The binder covers a face of β-sheet on a YbjQ family protein from Enterocloster. Hydrophobic and polar side chains share these strands, and a neighbouring helix adds two lysines.

Target sequence: MATCKCCDKKLGLLVGSNKLSDEYDEPMCDGCFYKFKTQLNIVEQSKDKYCLEINYENAVATIKKCNFSEDSTNYILSFAESLKQTVLDKLQQDIVNKTEEALRVEKEAEQKLQFKRLMDNHLMTTGYYFDGYRIKGYNGVISGSVVLGTGFLSEFGASISDLFGSQSELFSDKLETARELALKNLVKKSAQNSGNAIIGIDFDYITFSNNMIGVVANGTSVVVEKIEQGEG

Starting minibinder: SEKKRLRKHIQVSEALYDQAMDAKADGDDKKYNATMNTLKMVSRHIVDEKKGEPEFAGLSIDASPFEEFHARMLAALRKMLAQ

Computed backbone of the complex, before any changes:
Amino acid sequence: MATCKCCDKKLGLLVGSNKLSDEYDEPMCDGCFYKFKTQLNIVEQSKDKYCLEINYENAVATIKKCNFSEDSTNYILSFAESLKQTVLDKLQQDIVNKTEEALRVEKEAEQKLQFKRLMDNHLMTTGYYFDGYRIKGYNGVISGSVVLGTGFLSEFGASISDLFGSQSELFSDKLETARELALKNLVKKSAQNSGNAIIGIDFDYITFSNNMIGVVANGTSVVVEKIEQGEG
Amino acid sequence: SEKKRLRKHIQVSEALYDQAMDAKADGDDKKYNATMNTLKMVSRHIVDEKKGEPEFAGLSIDASPFEEFHARMLAALRKMLAQ
């Protein structure tokens, strides 16, 4: 009758499934086998390098207390060391991944802030230059648009042509808001083209039947730079 | 003129599409849905106005996914503008 290699307990005939590996079959009672599996699982689940080292040393101590053959001892010690190294590599890779993700998120937030500043500081004119600036480049003709929809007309109970004829203050206020939004859309288009200024701004209007008004802001996106004192 | 009106149709249609995609990227579902509804209404108006033009033959807003229709409508408008 076999005895447990770890505690010397007498084993029954049905404990043959408690194997270290298919190749290195050492008889173990259920309690000792389960304790050993639990220790290896604790090593595998270690959350930092300090805990990993402690959990590994505890598993090694348990292995060395057992009366295994030399081949079986060497195998399971090699397995435990390989497991430790695998977990260490994963812990190190997790740190690298978290650092790279944090840097990516920070870079994206900085880029969004820089784009917002470019839009907020955008120079605009209906003319063709800015005093104290030179034009470094022309990014082409751009437009920004807004449409006042049918919900707007329902508020007034009238057609668009009736509102234009009436000089309604509320209608005029809505058109001015639409012009401001069209300009904001124009600035966004210019910034998307890497411009920092817009020249030649004008507005066009278009109706879609009597129910909707399109407001179109047009301009040329440019890159300007300030002329510094002492430049010729 | 007719070419100026065609250009404005293209400009407004492209702007509304870009605004809808920006709203989608920002996660602003209310603005996305409102802008897309406006673009669909503008598109129906354009198709109704241009029915009978050869470039608009067989073009229907409801017959295909809207993105496919919108690209075809812009192509038709640009083809008319180039004449």

The binder meets this surface with two helices. It has 83 residues, so every higher residue number here belongs to the target. The structures are predictions, and the changes in binding come from a computational model's assessment of them, without any measurement. We compare each mutant with the parent sequence, the best design up to that point.

## Mutant 1: A15L+Q19A+H45N

On the binder's first helix, A15 grazes target S145, and Q19 hydrogen-bonds to that serine's backbone. On the second, H45 rests against F208 and S209. With all three replaced, predicted affinity decreases sharply. No reliable pose emerges, and we cannot assign the loss to any one mutation.

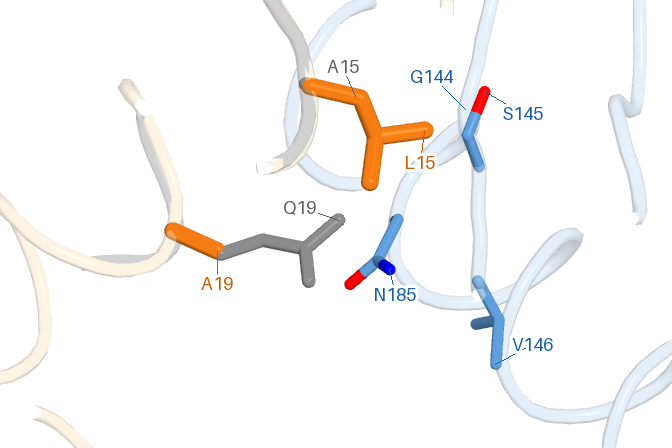
A15L and Q19A are laid onto the parent's pose near target S145 and N185, with old side chains gray, new ones orange and target residues blue. Throughout, dashed lines are the polar contacts of just the one model drawn; the text counts only contacts that most of the models share.

## Mutant 2: K4Y+K8R+H45L

Early in the first helix, K4 just reaches target D204, while K8 lies across D204 and I206 and bonds to the Y205 backbone. H45 touches F208 and S209. The score is essentially unmoved, so we keep the parent. Y4 gains hydrogen bonds and R8 a salt bridge to D204, but L45 retains only F208. Gains and losses may cancel.

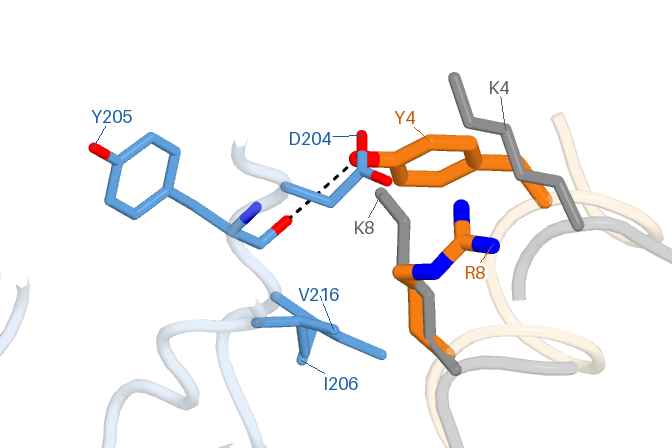
K8R and K4Y appear beside target D204, Y205 and I206.

## Mutant 3: V42I

V42, on the second helix, sits in a hydrophobic patch formed by target V147, F208 and M212. Isoleucine leaves predicted affinity about the same and is not kept. It loses V147, and binder R5 loses its contacts, but holding F208 and M212 apparently suffices here.

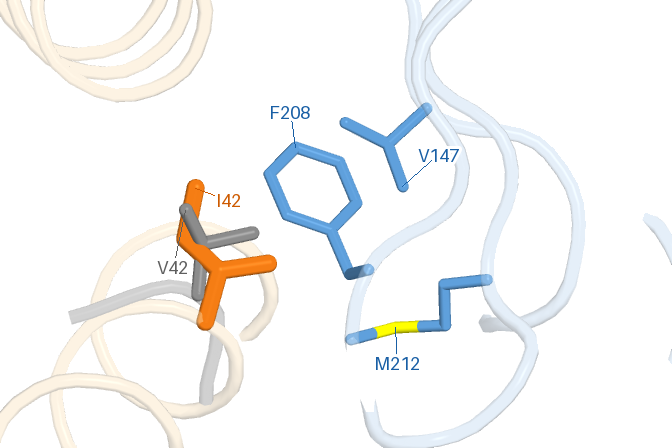
V42I is shown among target V147, F208 and M212.

## Mutant 4: K8L+D18N+V42R

Here we replace K8, over target D204 and I206; D18, salt-bridged to K189; and V42, in the hydrophobic patch. This mutant is expected to be a much weaker binder, and it cannot be placed with confidence. Burying arginine's charge among nonpolar groups is a plausible cause, though it is not tested alone.

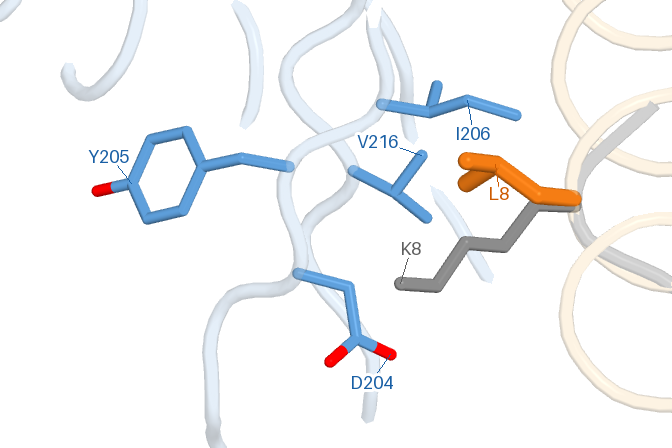
K8L is overlaid on the parent's pose near target D204, I206 and V216.

## Mutant 5: A15K

The small A15 makes only glancing contact with target S145. With lysine there, the modelled interface deteriorates badly. We have no trustworthy pose to inspect, but the new positive charge may be unwelcome so near target K188 and K189.

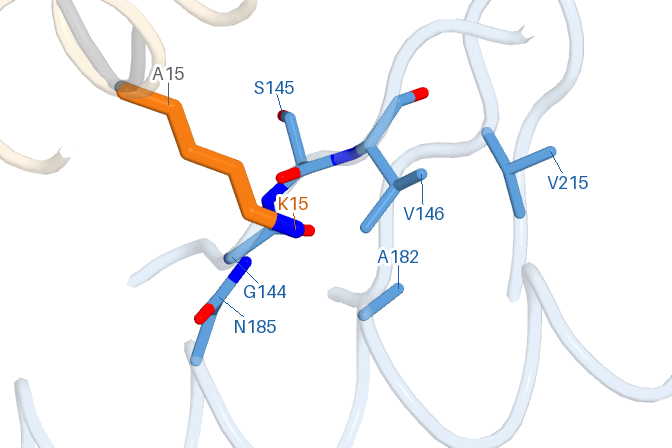
A15K is superimposed on the parent's pose beside target G144, S145 and N185.

## Mutant 6: R5V+A15Y+D18Y

Along the first helix, R5 touches target I206 and bonds to the T207 backbone, A15 brushes S145, and D18 pairs with K189. The mutant scores level with the parent, which stays. Y15 spreads over G144, S145, N185 and K189, and Y18 hydrogen-bonds to Q192. These gains may offset losing the salt bridge and the backbone bonds made by R5 and Q19. Notice that position 15 can accommodate a large ring.

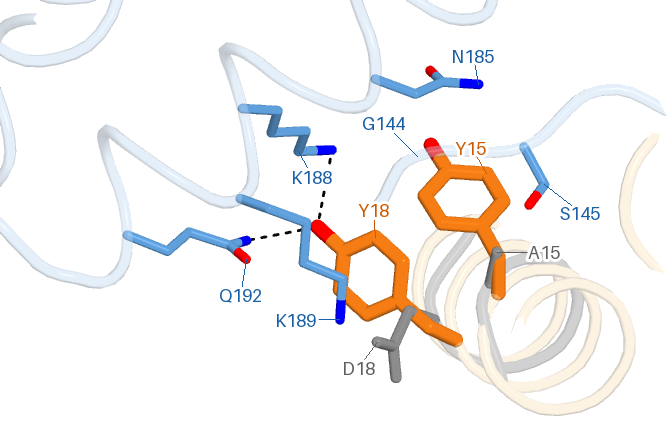
A15Y and D18Y are drawn with target S145, N185, K189 and Q192.

## Mutant 7: Q19H

The amide of Q19 hydrogen-bonds to the backbone of target S145. Histidine is inferior by the score, and the pose becomes uncertain. Its rigid ring may fit less easily than a flexible amide. Losing the bond is unlikely to be the whole explanation, since mutant 6 does without it.

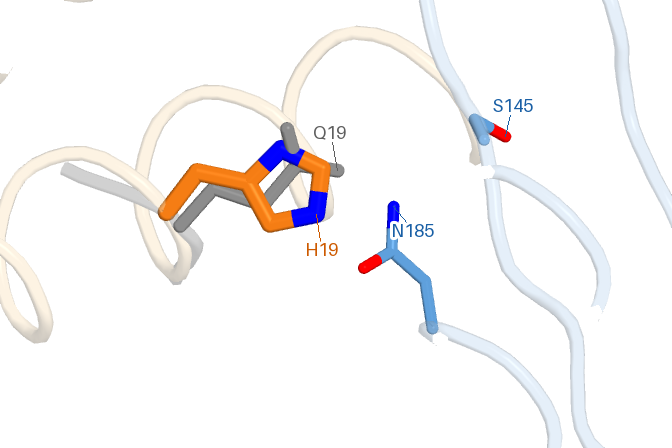
Q19H is shown near target S145 and N185.

## Mutant 8: H45S

Back on the second helix, H45 leans on target F208 and S209. Predicted affinity increases greatly with serine, and this becomes the parent sequence. S45 still touches F208 and now hydrogen-bonds to both the backbone and side chain of S209, while binder Q11 picks up V216. The short hydroxyl side chain probably meets these polar groups in a way the ring cannot.

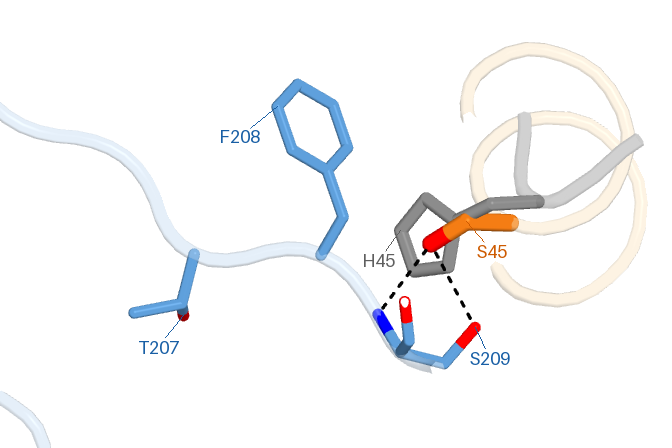
H45S appears alongside target T207, F208 and S209.

## Mutant 9: V42L

In the new parent, V42 still nestles among target V147, F208 and M212. Leucine proves far inferior by the score. Contact with V147 disappears, binder R5 loses its partners and K8 leaves D204, although Q11 and Q19 gain hydrogen bonds. Isoleucine suffers similar losses harmlessly, so the contacts explain little. Perhaps this site prefers the β-branched shape that valine and isoleucine share.

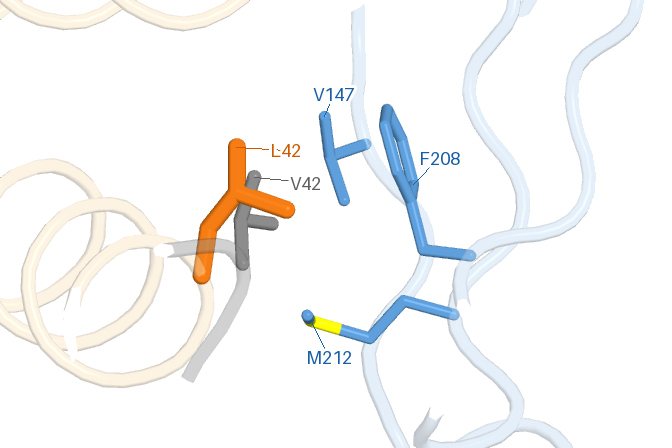
V42L is drawn against target V147, F208 and M212.

## Mutant 10: K8W

K8 stretches over target D204 and I206 to the Y205 backbone. With tryptophan, we expect a weaker binder. W8 keeps both packing partners and bonds to D204, but binder R5 and H9 come off I206, and Q11 off V216. The broad ring may be displacing its neighbours.

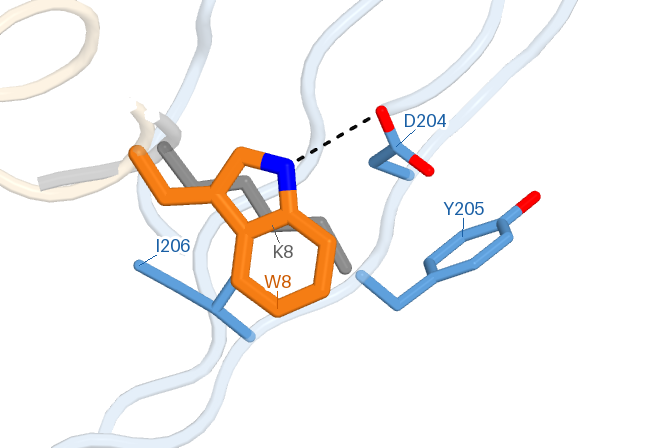
K8W is shown with target D204, Y205 and I206.

## Mutant 11: H9F

H9, on the first helix, lies against target I206 and F208. Phenylalanine makes no appreciable difference to predicted affinity, and histidine stays. F9 touches the same residues, suggesting that either ring supplies the needed surface.

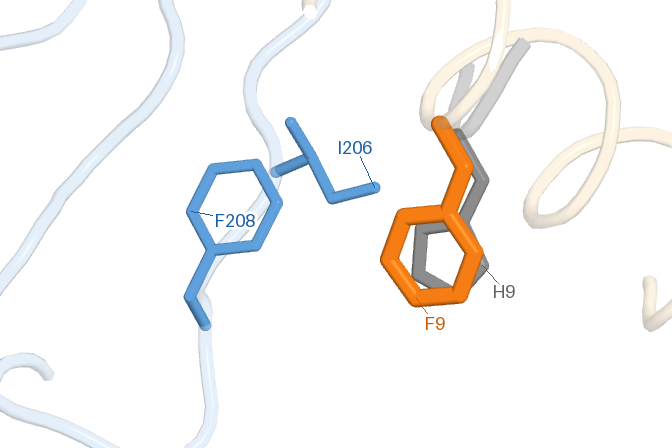
H9F appears next to target I206 and F208.

## Mutant 12: R5K+K8L+A15L

R5 and K8 both touch target I206 and bond to the backbone on either side of it, while A15 rests on S145. The modelled interface improves, and all three mutations enter the parent sequence. K5 only skims I206, L8 covers D204, I206 and now V216, and L15 lies along S143, G144 and S145. Added nonpolar packing may outweigh the lost backbone bonds, but no single mutation can take the credit.

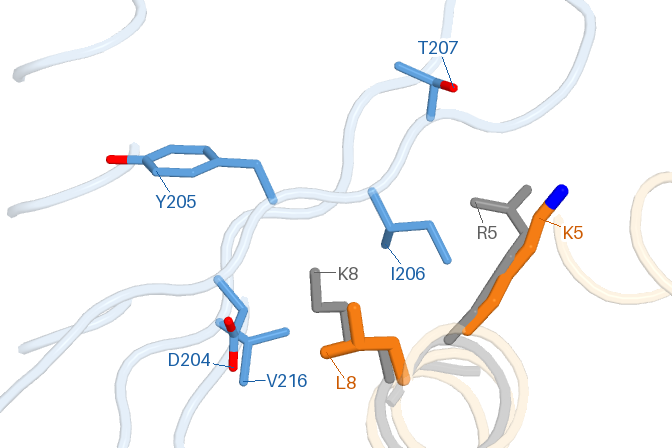
K8L and R5K are drawn with target D204, I206, T207 and V216.

## Mutant 13: L15G

The newly placed L15 spans target S143 to S145. Glycine, with no side chain at all, is superior by the score and is carried forward. G15 hardly reaches S145, and binder Q11 trades its hydrogen bond to S143 for packing. The contacts do not explain the gain, and glycine usually destabilizes a helix. Possibly it lets this one settle more comfortably on the sheet.

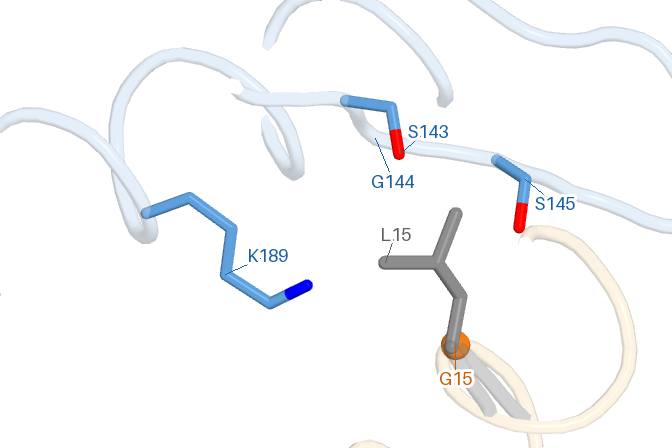
L15G is shown by target S143, G144 and S145.

## Mutant 14: L8A

L8 contacts target D204, I206 and V216. When it is shortened to alanine, predicted affinity decreases. A8 reaches only I206, which suggests that leucine's longer hydrocarbon chain provides useful packing.

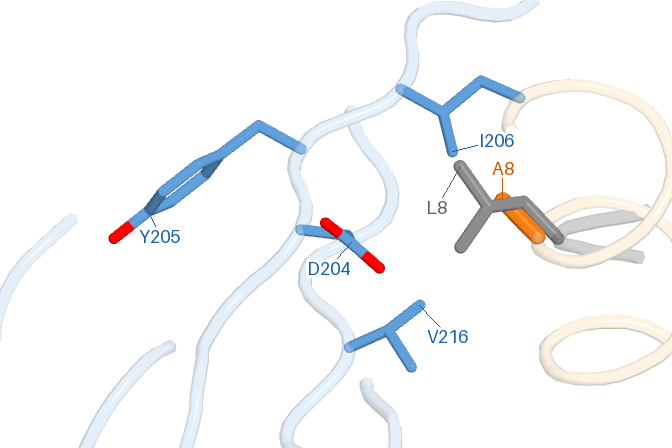
L8A appears with target D204, I206 and V216.

## Mutant 15: A57E

A57 lies in a binder loop with no lasting contact to the target. The modelled interface is about as good with glutamate, and the parent stands. E57 has no consistent target partner either, which probably accounts for the result.

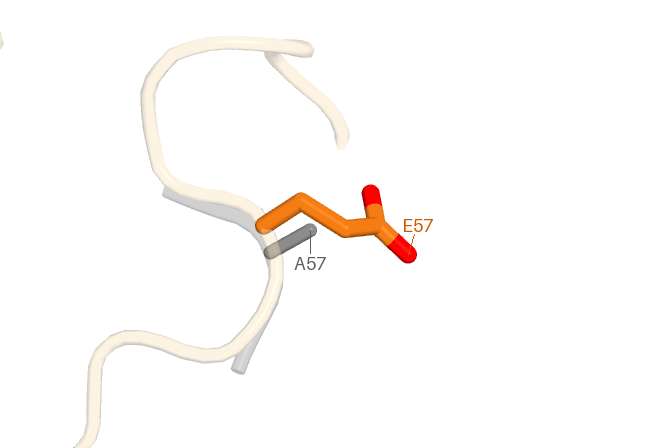
A57E is shown with no target residue near enough to draw.

## Mutant 16: Q11M

On the first helix, Q11 touches target S143 and hydrogen-bonds to N218. Predicted affinity holds steady with methionine, so glutamine remains. M11 keeps S143 but gives up the bond, implying that this bond contributes little on balance.

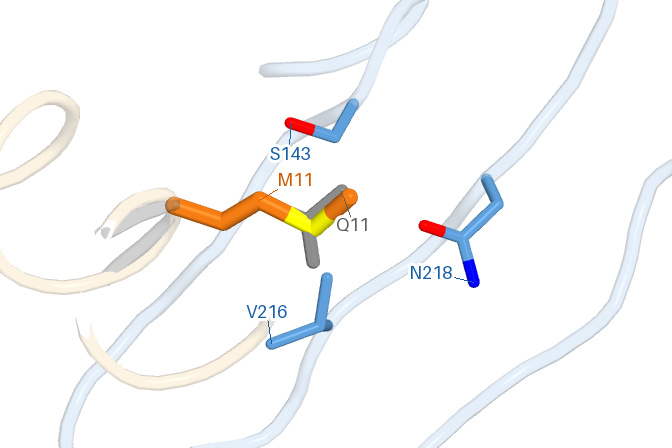
Q11M is drawn among target S143, V216 and N218.

## What the target asks for

The best design is mutant 13, which carries R5K+K8L+A15G+H45S relative to the start. Its interface is confidently modelled, and it is expected to be a much stronger binder than the starting design.

Final sequence: SEKKKLRLHIQVSEGLYDQAMDAKADGDDKKYNATMNTLKMVSRSIVDEKKGEPEFAGLSIDASPFEEFHARMLAALRKMLAQ

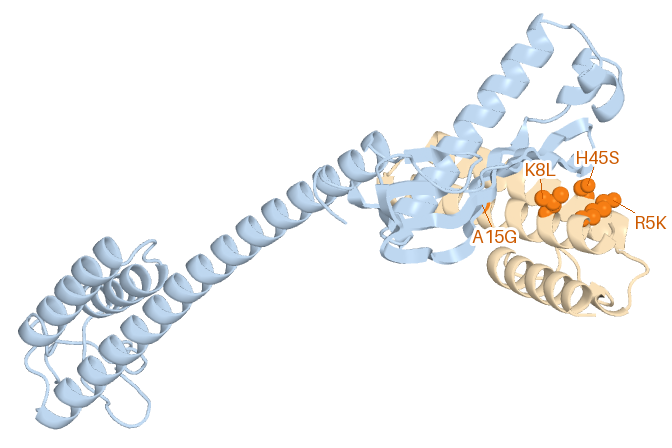
The whole final complex shows the target in pale blue and the binder in pale orange, with side chains that differ from the start as orange spheres.

The predictions favor a nonpolar centre: binder L8, H9, V12, L16, M41, V42 and I46 covering target V147, I206, F208, M212 and V216. They prefer leucine at position 8, accept either histidine or phenylalanine at 9, and want valine or isoleucine at 42. Around that centre, they favor serine at 45 to hydrogen-bond with S209, glycine at 15 and glutamine at 19. Binder K4, D18 and D22 form salt bridges with target D204, K189 and K188, though none is tested alone.

By these predictions, the choices to avoid are tryptophan or alanine at 8, lysine at 15, histidine at 19, and leucine, and probably arginine, at 42.